# Side chain by side chain: a nanobody against a nematode thioredoxin

The starting design was a 113-residue nanobody (VHH) modelled against thioredoxin from the nematode Ditylenchus dipsaci. All structures and binding outcomes here were computed, and none was measured.

Target sequence: MVVLEPKDTDEFEKILKNASKSKQMVVVDFFATWCGPCRMMGPKFHKMAEQYAEMIFVKLDVEEHEELVGEYDVKVMPTFVFIKNNDQVEMIEGNNEADLRAALEKHHK

Starting nanobody: QVQLQESGGGLVQPGGSLRLSCAASGTVTLRKRAGWYRQAPGKERELVASISSGGYIIYAESVEGRFTISRDNVKNTLYLQMNSLKPEDTAMYYCRDNRSRSWGQGTQVTVSS

Predicted starting complex, target first:
Amino acid sequence: MVVLEPKDTDEFEKILKNASKSKQMVVVDFFATWCGPCRMMGPKFHKMAEQYAEMIFVKLDVEEHEELVGEYDVKVMPTFVFIKNNDQVEMIEGNNEADLRAALEKHHK
Amino acid sequence: QVQLQESGGGLVQPGGSLRLSCAASGTVTLRKRAGWYRQAPGKERELVASISSGGYIIYAESVEGRFTISRDNVKNTLYLQMNSLKPEDTAMYYCRDNRSRSWGQGTQVTVSS
């Protein structure tokens, strides 16, 4: 599964709409290119997307997506948000790989 | 105790209408993405309608054209106007802001002849 990079809010909202129809979890990586912990987590996030192919993985550059940063109240980078049926069900702040993997396993299936 | 409070449910005949309201109590505000969800006995909770902070609206296919979500930011209230109600719409209805971590008690909608 490829990690999606919507270019704007309209594309992101389309991803959420389609995921809701197919009853798929959306996992969002809010990152910044200047963020060291984000660069460490990026490759791991891509591998997780391959491992959890039933979920939709999205990454959003916080400098390109200020509306969505405000929408989800992102304060720490990286922040990972899990969305099911347009409802935020998890938020993992920082480079907490263990917490991210636990959330993936909790919602797997 | 501060939480979202759903109201406006009731018993109606098929084809009828109801308007649900969701108000935040105390200092809690409906903020960013907010929406209506429903759960019938023995079924999973499902999305009915949602509205983003920027006004992006999504409806479940089963209610599109019949239900209308709206938000009054002055009154801090979310609404769901439900028209042309069907027995399949019978469920407990819940509202939620995407920053909320709990579900309210809900409001029951029952559509039967």

Residues are numbered sequentially along each chain, not by an antibody scheme.

The nanobody sat across a largely acidic surface. In CDR1, its Arg33 formed salt bridges with the target's Glu13 and Glu71 and a hydrogen bond with Tyr72. In CDR2, Ser50, Ser53 and Tyr56 hydrogen-bonded to the target's Asn86, Glu71 and Asp10 respectively, while Ile58 rested on target Lys17. In CDR3, Arg96 paired with target Asp87. The framework took part too, with Tyr37 and Leu47 against target Asn85, and Glu61 paired with target Lys21.

Each mutant was built on the best design so far, called the template, and compared with it. Replacements always refer to the nanobody.

## 1. Y56N+R99Q

From what the model said, Y56N+R99Q likely had little effect on binding. Asn56 still lay against target Glu13 but lost the tyrosine's contacts with Asp10. In CDR3, Gln99 grazed target Asp73, where the arginine had had no steady partner, and the binder's Lys32 gained a salt bridge to that aspartate. Gains and losses may have cancelled out. The starting design remained the template.

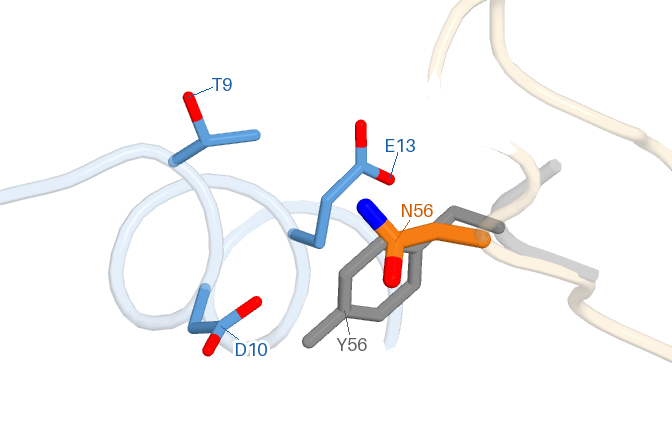
Y56N beside target Thr9, Asp10 and Glu13, with the old side chain in gray, the new one in orange and the target's residues in blue. Dashes in these pictures mark polar contacts in a single prediction; the description keeps to bonds found in a majority of the models.

## 2. V28P+R99G

Against the target, the V28P+R99G form was predicted to perform better than the template. Neither position, one in CDR1 and one in CDR3, touched the target steadily before or after. Elsewhere, Lys32 gained a salt bridge to target Asp73, while the binder's Arg33 and Tyr37 lost some packing.

These contacts do not explain the gain. Proline restricts a backbone and glycine frees it, so loop shape may have mattered. Both replacements were carried forward.

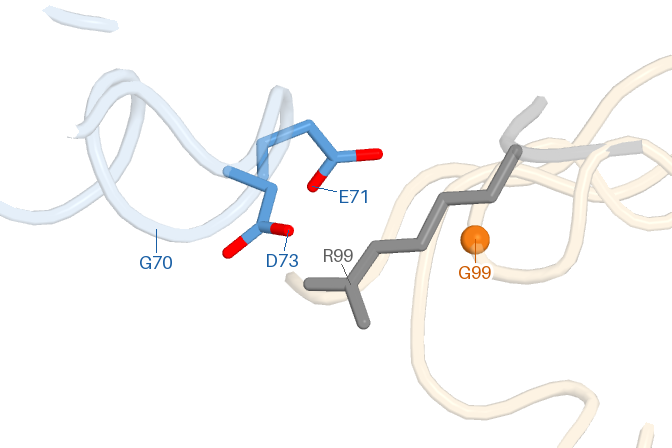
R99G with target Gly70, Glu71 and Asp73.

## 3. S52G+R96K

The computed verdict on S52G+R96K was a large loss, and the model could not place the mutant reliably. Ser52 had only brushed target Glu13 and Glu71, whereas Arg96 had lain against target Asp87 in a salt bridge. Lysine keeps the charge but lacks arginine's flat, branched tip, which pairs well with a carboxylate. That difference or a looser CDR2 could have been responsible. Neither replacement was kept.

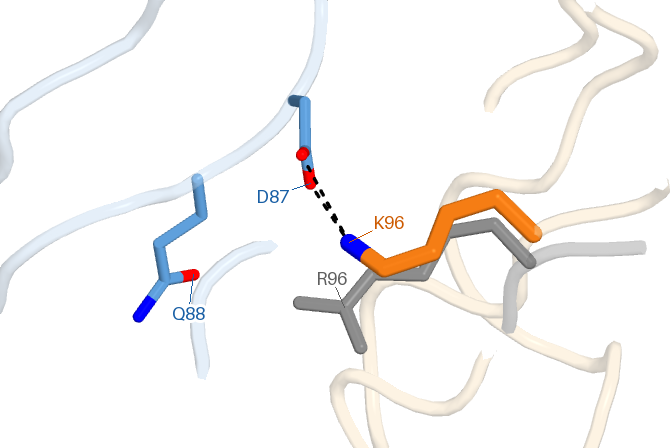
R96K with target Asp87 and Gln88.

## 4. S52R+S53V

In this binder, S52R+S53V sharply reduced predicted binding and left its position uncertain. Ser53 had held target Glu71 through both backbone and side-chain hydrogen bonds. Valine has no hydroxyl for the latter, and arginine may have been too bulky where Ser52 had just reached the target. The template stood.

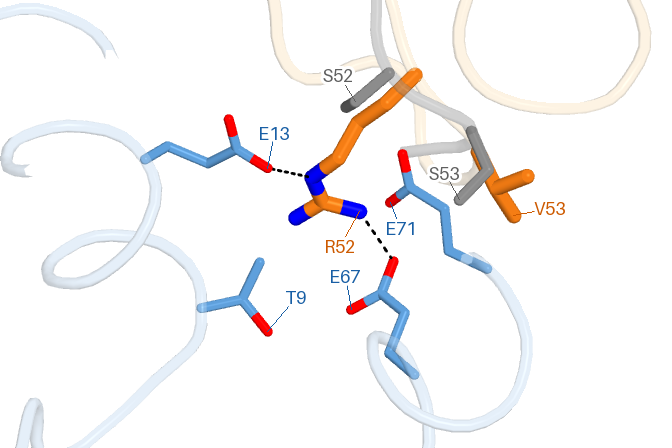
S52R+S53V near target Thr9, Glu13, Glu67 and Glu71.

## 5. S52T+S53T+Y56S+R96K

According to the model, S52T+S53T+Y56S+R96K likely diminished binding a great deal. Both threonines preserved the serines' contacts, including the hydrogen bonds from position 53 to target Glu71. Ser56, however, no longer rested on target Glu13, and Lys96 kept the salt bridge to target Asp87 without the packing. Preserving polar links may not be enough when the close fit around them goes. The mutant was dropped.

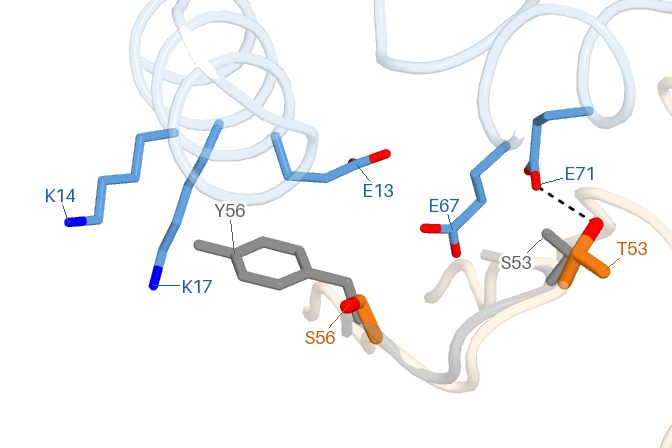
Y56S and S53T with target Glu13, Lys14, Lys17, Glu67 and Glu71.

## 6. R33G+S53N

The R33G+S53N form performed far worse than the template in the prediction and was set aside. No trustworthy complex emerged. Arg33 had bridged target Glu13 and Glu71, so glycine removed a positive charge from between two acids, a plausible cost. Asparagine may also have disturbed Ser53's hydrogen bonds to target Glu71.

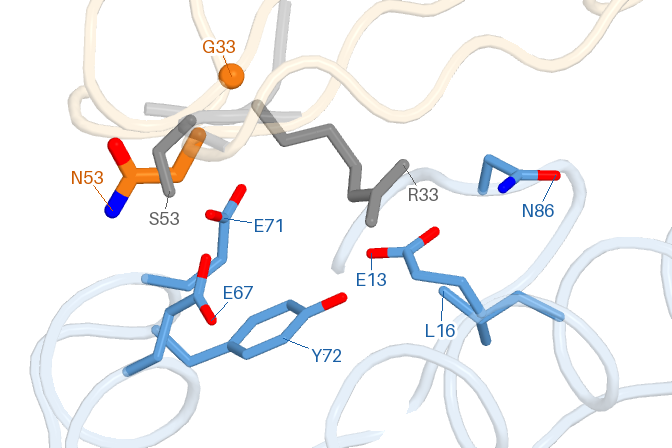
R33G+S53N laid onto the template's pose, with target residues including Glu13, Glu71, Tyr72 and Asn86.

## 7. K32I+Y56I

For K32I+Y56I, the predicted verdict was a heavy loss, with no dependable binding arrangement. Lys32 had paired with target Asp73 and hydrogen-bonded to the backbone of Gly70, while Tyr56 had leaned on target Glu13. Isoleucine supplies neither charge nor side-chain hydrogen bonds, which probably suited this polar surface poorly. The template was unchanged.

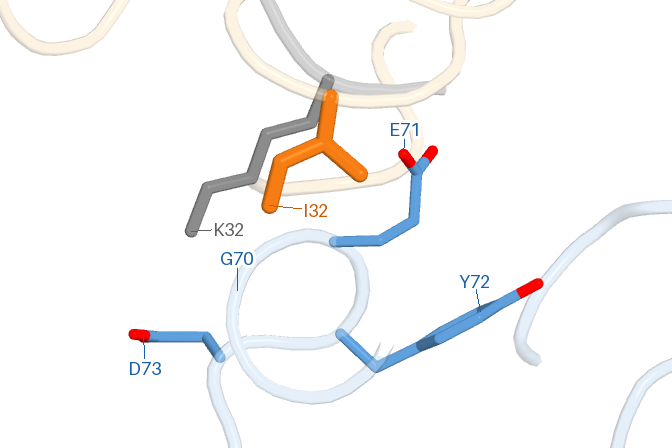
K32I laid onto the template's pose, beside target Gly70, Glu71, Tyr72 and Asp73.

## 8. R33K+S53V+Y56W+N98S

In this nanobody, R33K+S53V+Y56W+N98S greatly reduced modelled binding and was discarded. The mutant could not be positioned with confidence, so only the old contacts offer clues. Arg33, Ser53 and Tyr56 had together engaged target Glu13 and Glu71, while Asn98 had skimmed target Tyr72, Asp87 and Gln88. Reshaping so much around the glutamates may have outweighed keeping the charge at position 33.

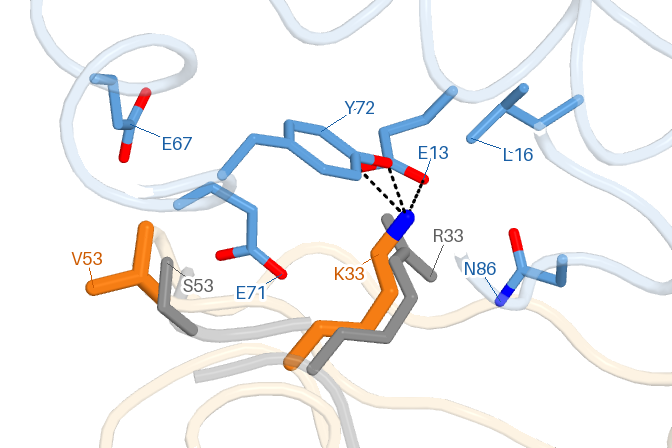
R33K and S53V with target residues including Glu13, Glu67, Glu71 and Tyr72.

## 9. S52I+S53T+Y56A+I58L

The model indicated that S52I+S53T+Y56A+I58L likely weakened binding severely, and it gave no reliable placement. The replacements added bulk near target Glu71, removed the ring lying on Glu13, and changed the branching of the side chain against Leu16 and Lys17. CDR2 may simply have stopped matching the surface. None was retained.

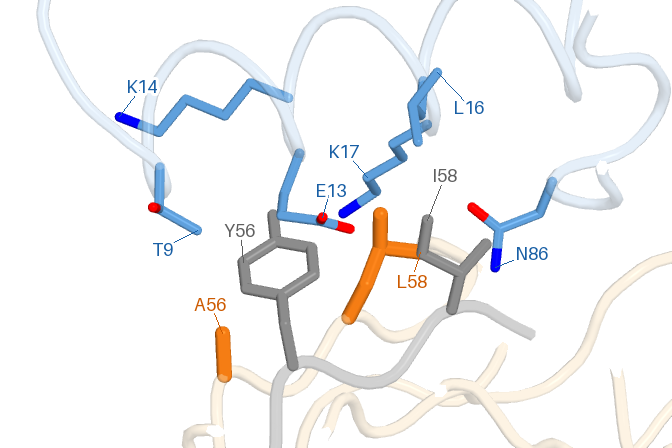
I58L and Y56A with target residues including Glu13, Leu16 and Lys17.

## 10. G54D+N98P

Against thioredoxin, the G54D+N98P form was computed to fare far worse than the template, which stayed in place. Gly54 had made only glancing contact with target Glu67 and Glu71. Asp54 pressed against Glu67, bringing like charges together. Pro98 kept just a light touch on target Gln88. Repulsion is a reasonable explanation, although proline may also have distorted CDR3.

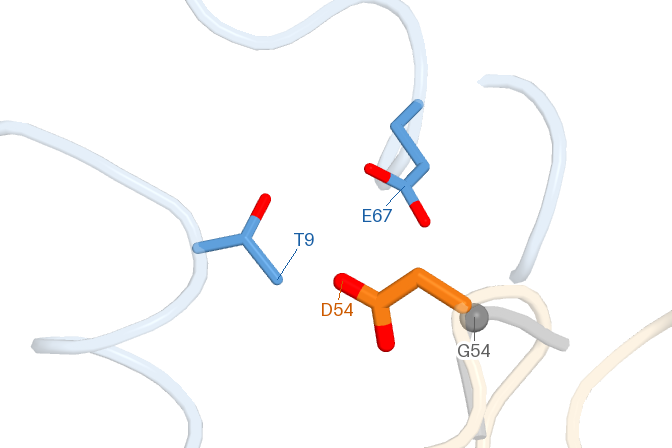
G54D with target Thr9 and Glu67.

## 11. K32Y+S52N+S53L+Y56L

The model's verdict on K32Y+S52N+S53L+Y56L was a large loss, without a convincing structure for the complex. Gone were the charge that had paired with target Asp73, the hydroxyl that had bonded to Glu71 and the ring that had covered Glu13. Any of these, or the larger residue at position 52, could have contributed. The mutant went no further.

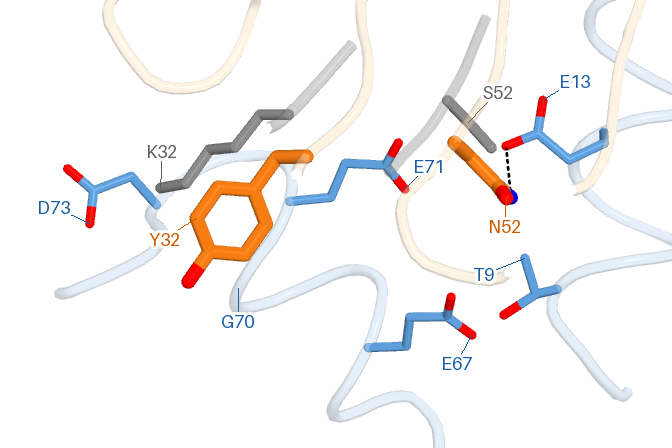
K32Y and S52N with target residues including Glu13, Gly70, Glu71 and Asp73.

## 12. L30R+G54L+N98S+S100D

In this binder, L30R+G54L+N98S+S100D strongly boosted predicted binding. Leu30 had had no steady partner, but Arg30 lay against target Asp73 and formed a salt bridge. Leu54 settled against target Glu67, offering nonpolar contact with no added negative charge. Ser98 hydrogen-bonded to the backbone of target Gln88, and the neighbouring Gly99 gained a backbone hydrogen bond to target Asp87. Asp100, like the serine before it, made no lasting contact.

In exchange, Lys32 let go of target Gly70 and Asp73, and Arg33 lost its salt bridge to target Glu71. No single replacement can take the credit, and all four entered the new template.

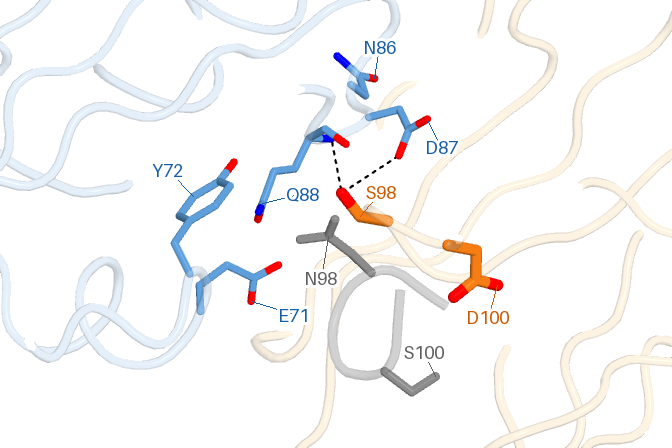
N98S and S100D with target Glu71, Tyr72, Asn86, Asp87 and Gln88.

## 13. L54G+G99R

From the model's output, L54G+G99R likely diminished binding substantially. Both positions reverted to their starting residues. Gly54 scarcely reached target Glu67, and Arg99 grazed target Asp73 but lost the backbone bond to Asp87. Ser98's bond to target Gln88 went too. Arg33 regained its salt bridge to target Glu71, apparently too little to compensate. The template kept Leu54 and Gly99.

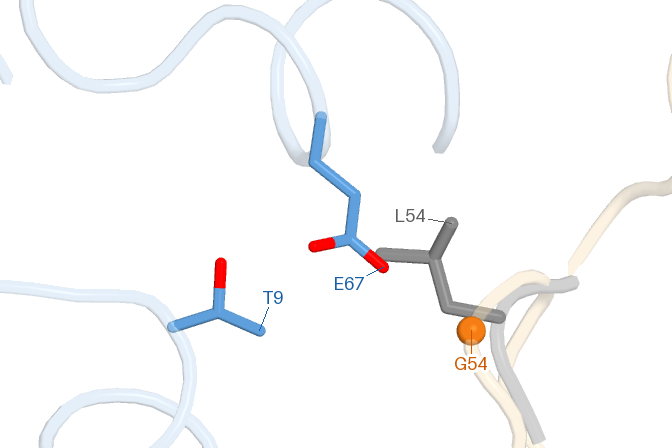
L54G with target Thr9 and Glu67.

## 14. L54S+G99M

The L54S+G99M form was predicted to perform far worse than the template and was not adopted. Ser54 stayed against target Glu67 and even added a hydrogen bond. Met99, though, had no steady contact, and the bonds from positions 98 and 99 to target Gln88 and Asp87 disappeared again. This suggests that a long side chain at 99 hinders CDR3's approach to that strand, although the leucine was also missing both times.

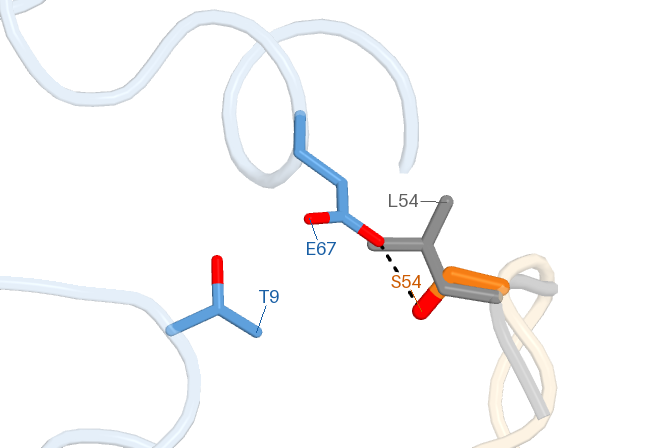
L54S with target Thr9 and Glu67.

## 15. S53H+L54Y

For S53H+L54Y, the computed verdict was a steep loss. His53 kept the hydrogen bonds to target Glu71, and Tyr54 spread across target Thr9, Glu13, Glu67, Leu68 and Glu71, hydrogen-bonding to Glu13. Meanwhile, the binder's Tyr56, Ile58 and Ser98 lost contacts with target Thr9, Leu16 and Gln88 respectively. The larger rings may have gained local contact by shifting the rest of the interface. The template stood.

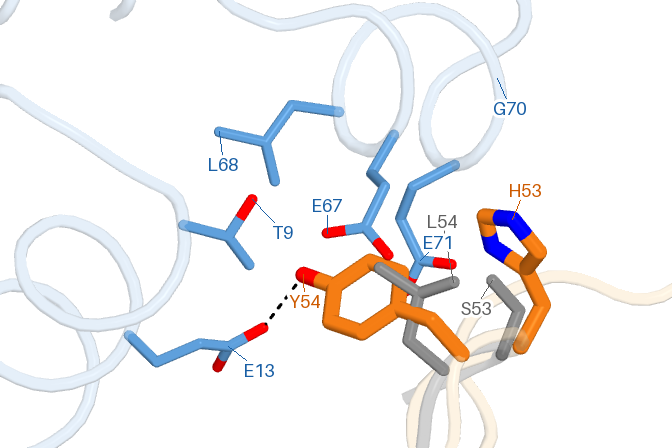
S53H+L54Y with target residues including Thr9, Glu13, Glu67, Leu68 and Glu71.

## 16. S50G+S52G

In this nanobody, S50G+S52G markedly reduced expected binding and was rejected. Ser50 had sat against target Asn86 and hydrogen-bonded to it, whereas Gly50 hardly touched it. Gly52 retained only faint contact with target Glu71. The binder's Arg33 and Ala34 picked up bonds to Asn86, but Glu61 lost its salt bridge to target Lys21. The missing hydroxyl or a more flexible CDR2 could account for the result.

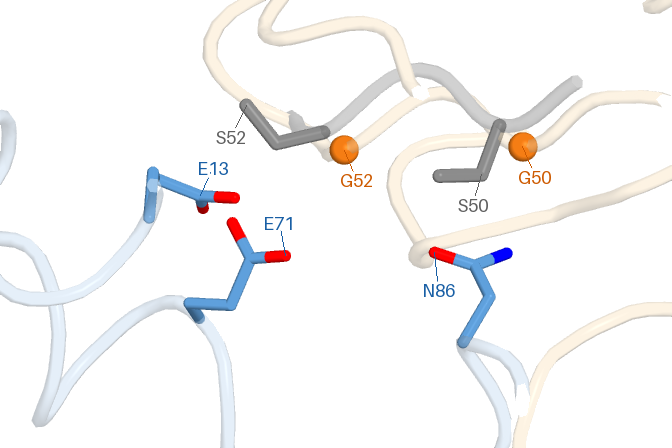
S50G+S52G with target Glu13, Glu71 and Asn86.

## 17. S53N+R96H

By the model's account, S53N+R96H likely weakened binding greatly. Asn53 kept the backbone hydrogen bond to target Glu71 but lost the side-chain one. His96 traded the salt bridge with target Asp87 for a hydrogen bond and packing, and Gly99 lost its bond to the same residue. Histidine is usually neutral, so it was probably a poorer partner for that acid. Neither replacement was kept.

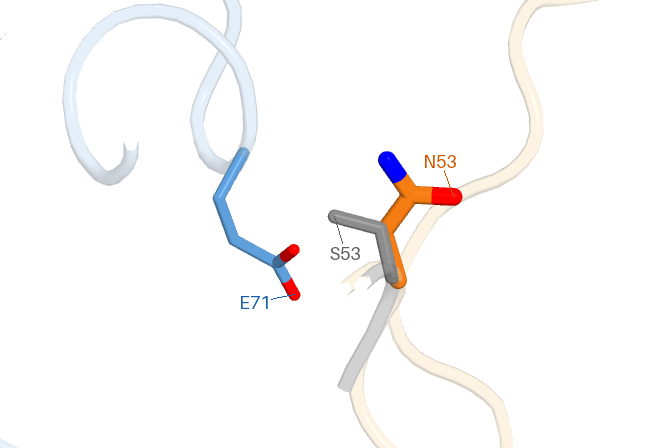
S53N with target Glu71.

## 18. R30V+L54M

Against the target, the R30V+L54M form performed worse than the template in the model. Val30 gave up the arginine's hold on target Asp73, and Gly99's bond to target Asp87 was lost. Met54 lay against target Thr9 and Glu71 as well as Glu67. A flexible nonpolar chain there may explain why the decline was milder than in the other mutants that replaced Leu54. The template was retained.

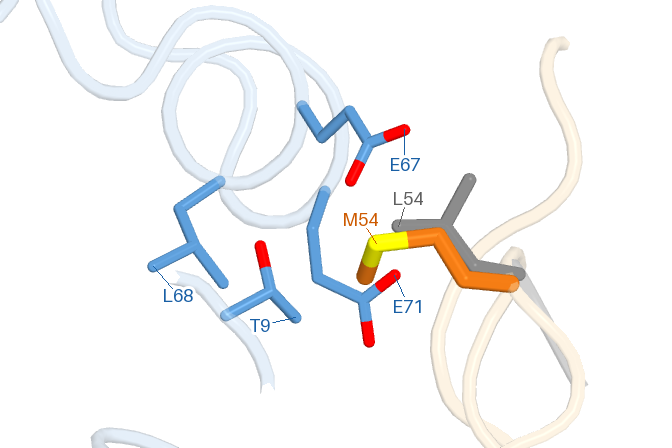
L54M with target Thr9, Glu67, Leu68 and Glu71.

## 19. R30Y+R33W+Y56F+I58S

The predicted verdict on R30Y+R33W+Y56F+I58S was a major loss, with no reliable orientation on the target. Aromatic rings replaced the arginines paired with target Asp73 and Glu13. Phe56 lacked tyrosine's hydroxyl for bonding to target Asp10, and Ser58 offered little to rest against target Leu16 and Lys17. Charge pairing and fit probably suffered together, and the mutant was dropped.

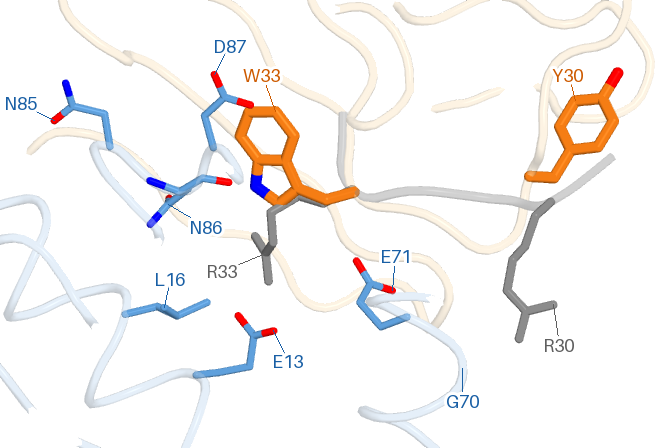
R33W and R30Y laid onto the template's pose, with target residues including Glu13, Gly70, Glu71 and Asn86.

## What this target wants from a binder

The best design was mutant 12, predicted to bind far better than the start, with a confidently modelled interface. It carried V28P+L30R+G54L+N98S+R99G+S100D.

Final nanobody: QVQLQESGGGLVQPGGSLRLSCAASGTPTRRKRAGWYRQAPGKERELVASISSLGYIIYAESVEGRFTISRDNVKNTLYLQMNSLKPEDTAMYYCRDSGDRSWGQGTQVTVSS

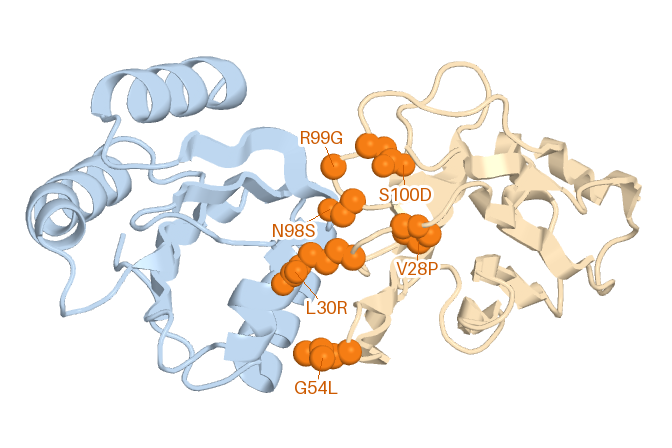
The whole final complex, with the target in pale blue, the binder in pale orange and the side chains that differ from the start as orange spheres.

Every mutant combined replacements, so preferences at individual positions are inferences. The predictions favor arginines facing the target's acids: Arg30 at Asp73, Arg33 at Glu13 and Arg96 at Asp87. They favor small hydrogen-bonding residues at close quarters, with Ser50 at target Asn86, Ser53 at Glu71 and Ser98 at the Gln88 backbone, plus Gly99 bonding through its own backbone to Asp87.

For packing, they favor a medium-sized nonpolar residue such as Leu54 against target Glu67. The binder's Tyr56 and Ile58 cover the target helix around Glu13 and Lys17, although asparagine at 56 was tolerated in one pair. Framework Tyr37, Leu47 and Glu61 complete the interface at target Asn85, Asn86 and Lys21.

The predictions argue against replacing the interface arginines, even with lysine, and against exchanging the binder's serines at 50, 52 and 53. They also disfavor an acid or a large ring at 54 and a long side chain at 99. Added contact in one spot was no guarantee of a better prediction when contacts elsewhere gave way.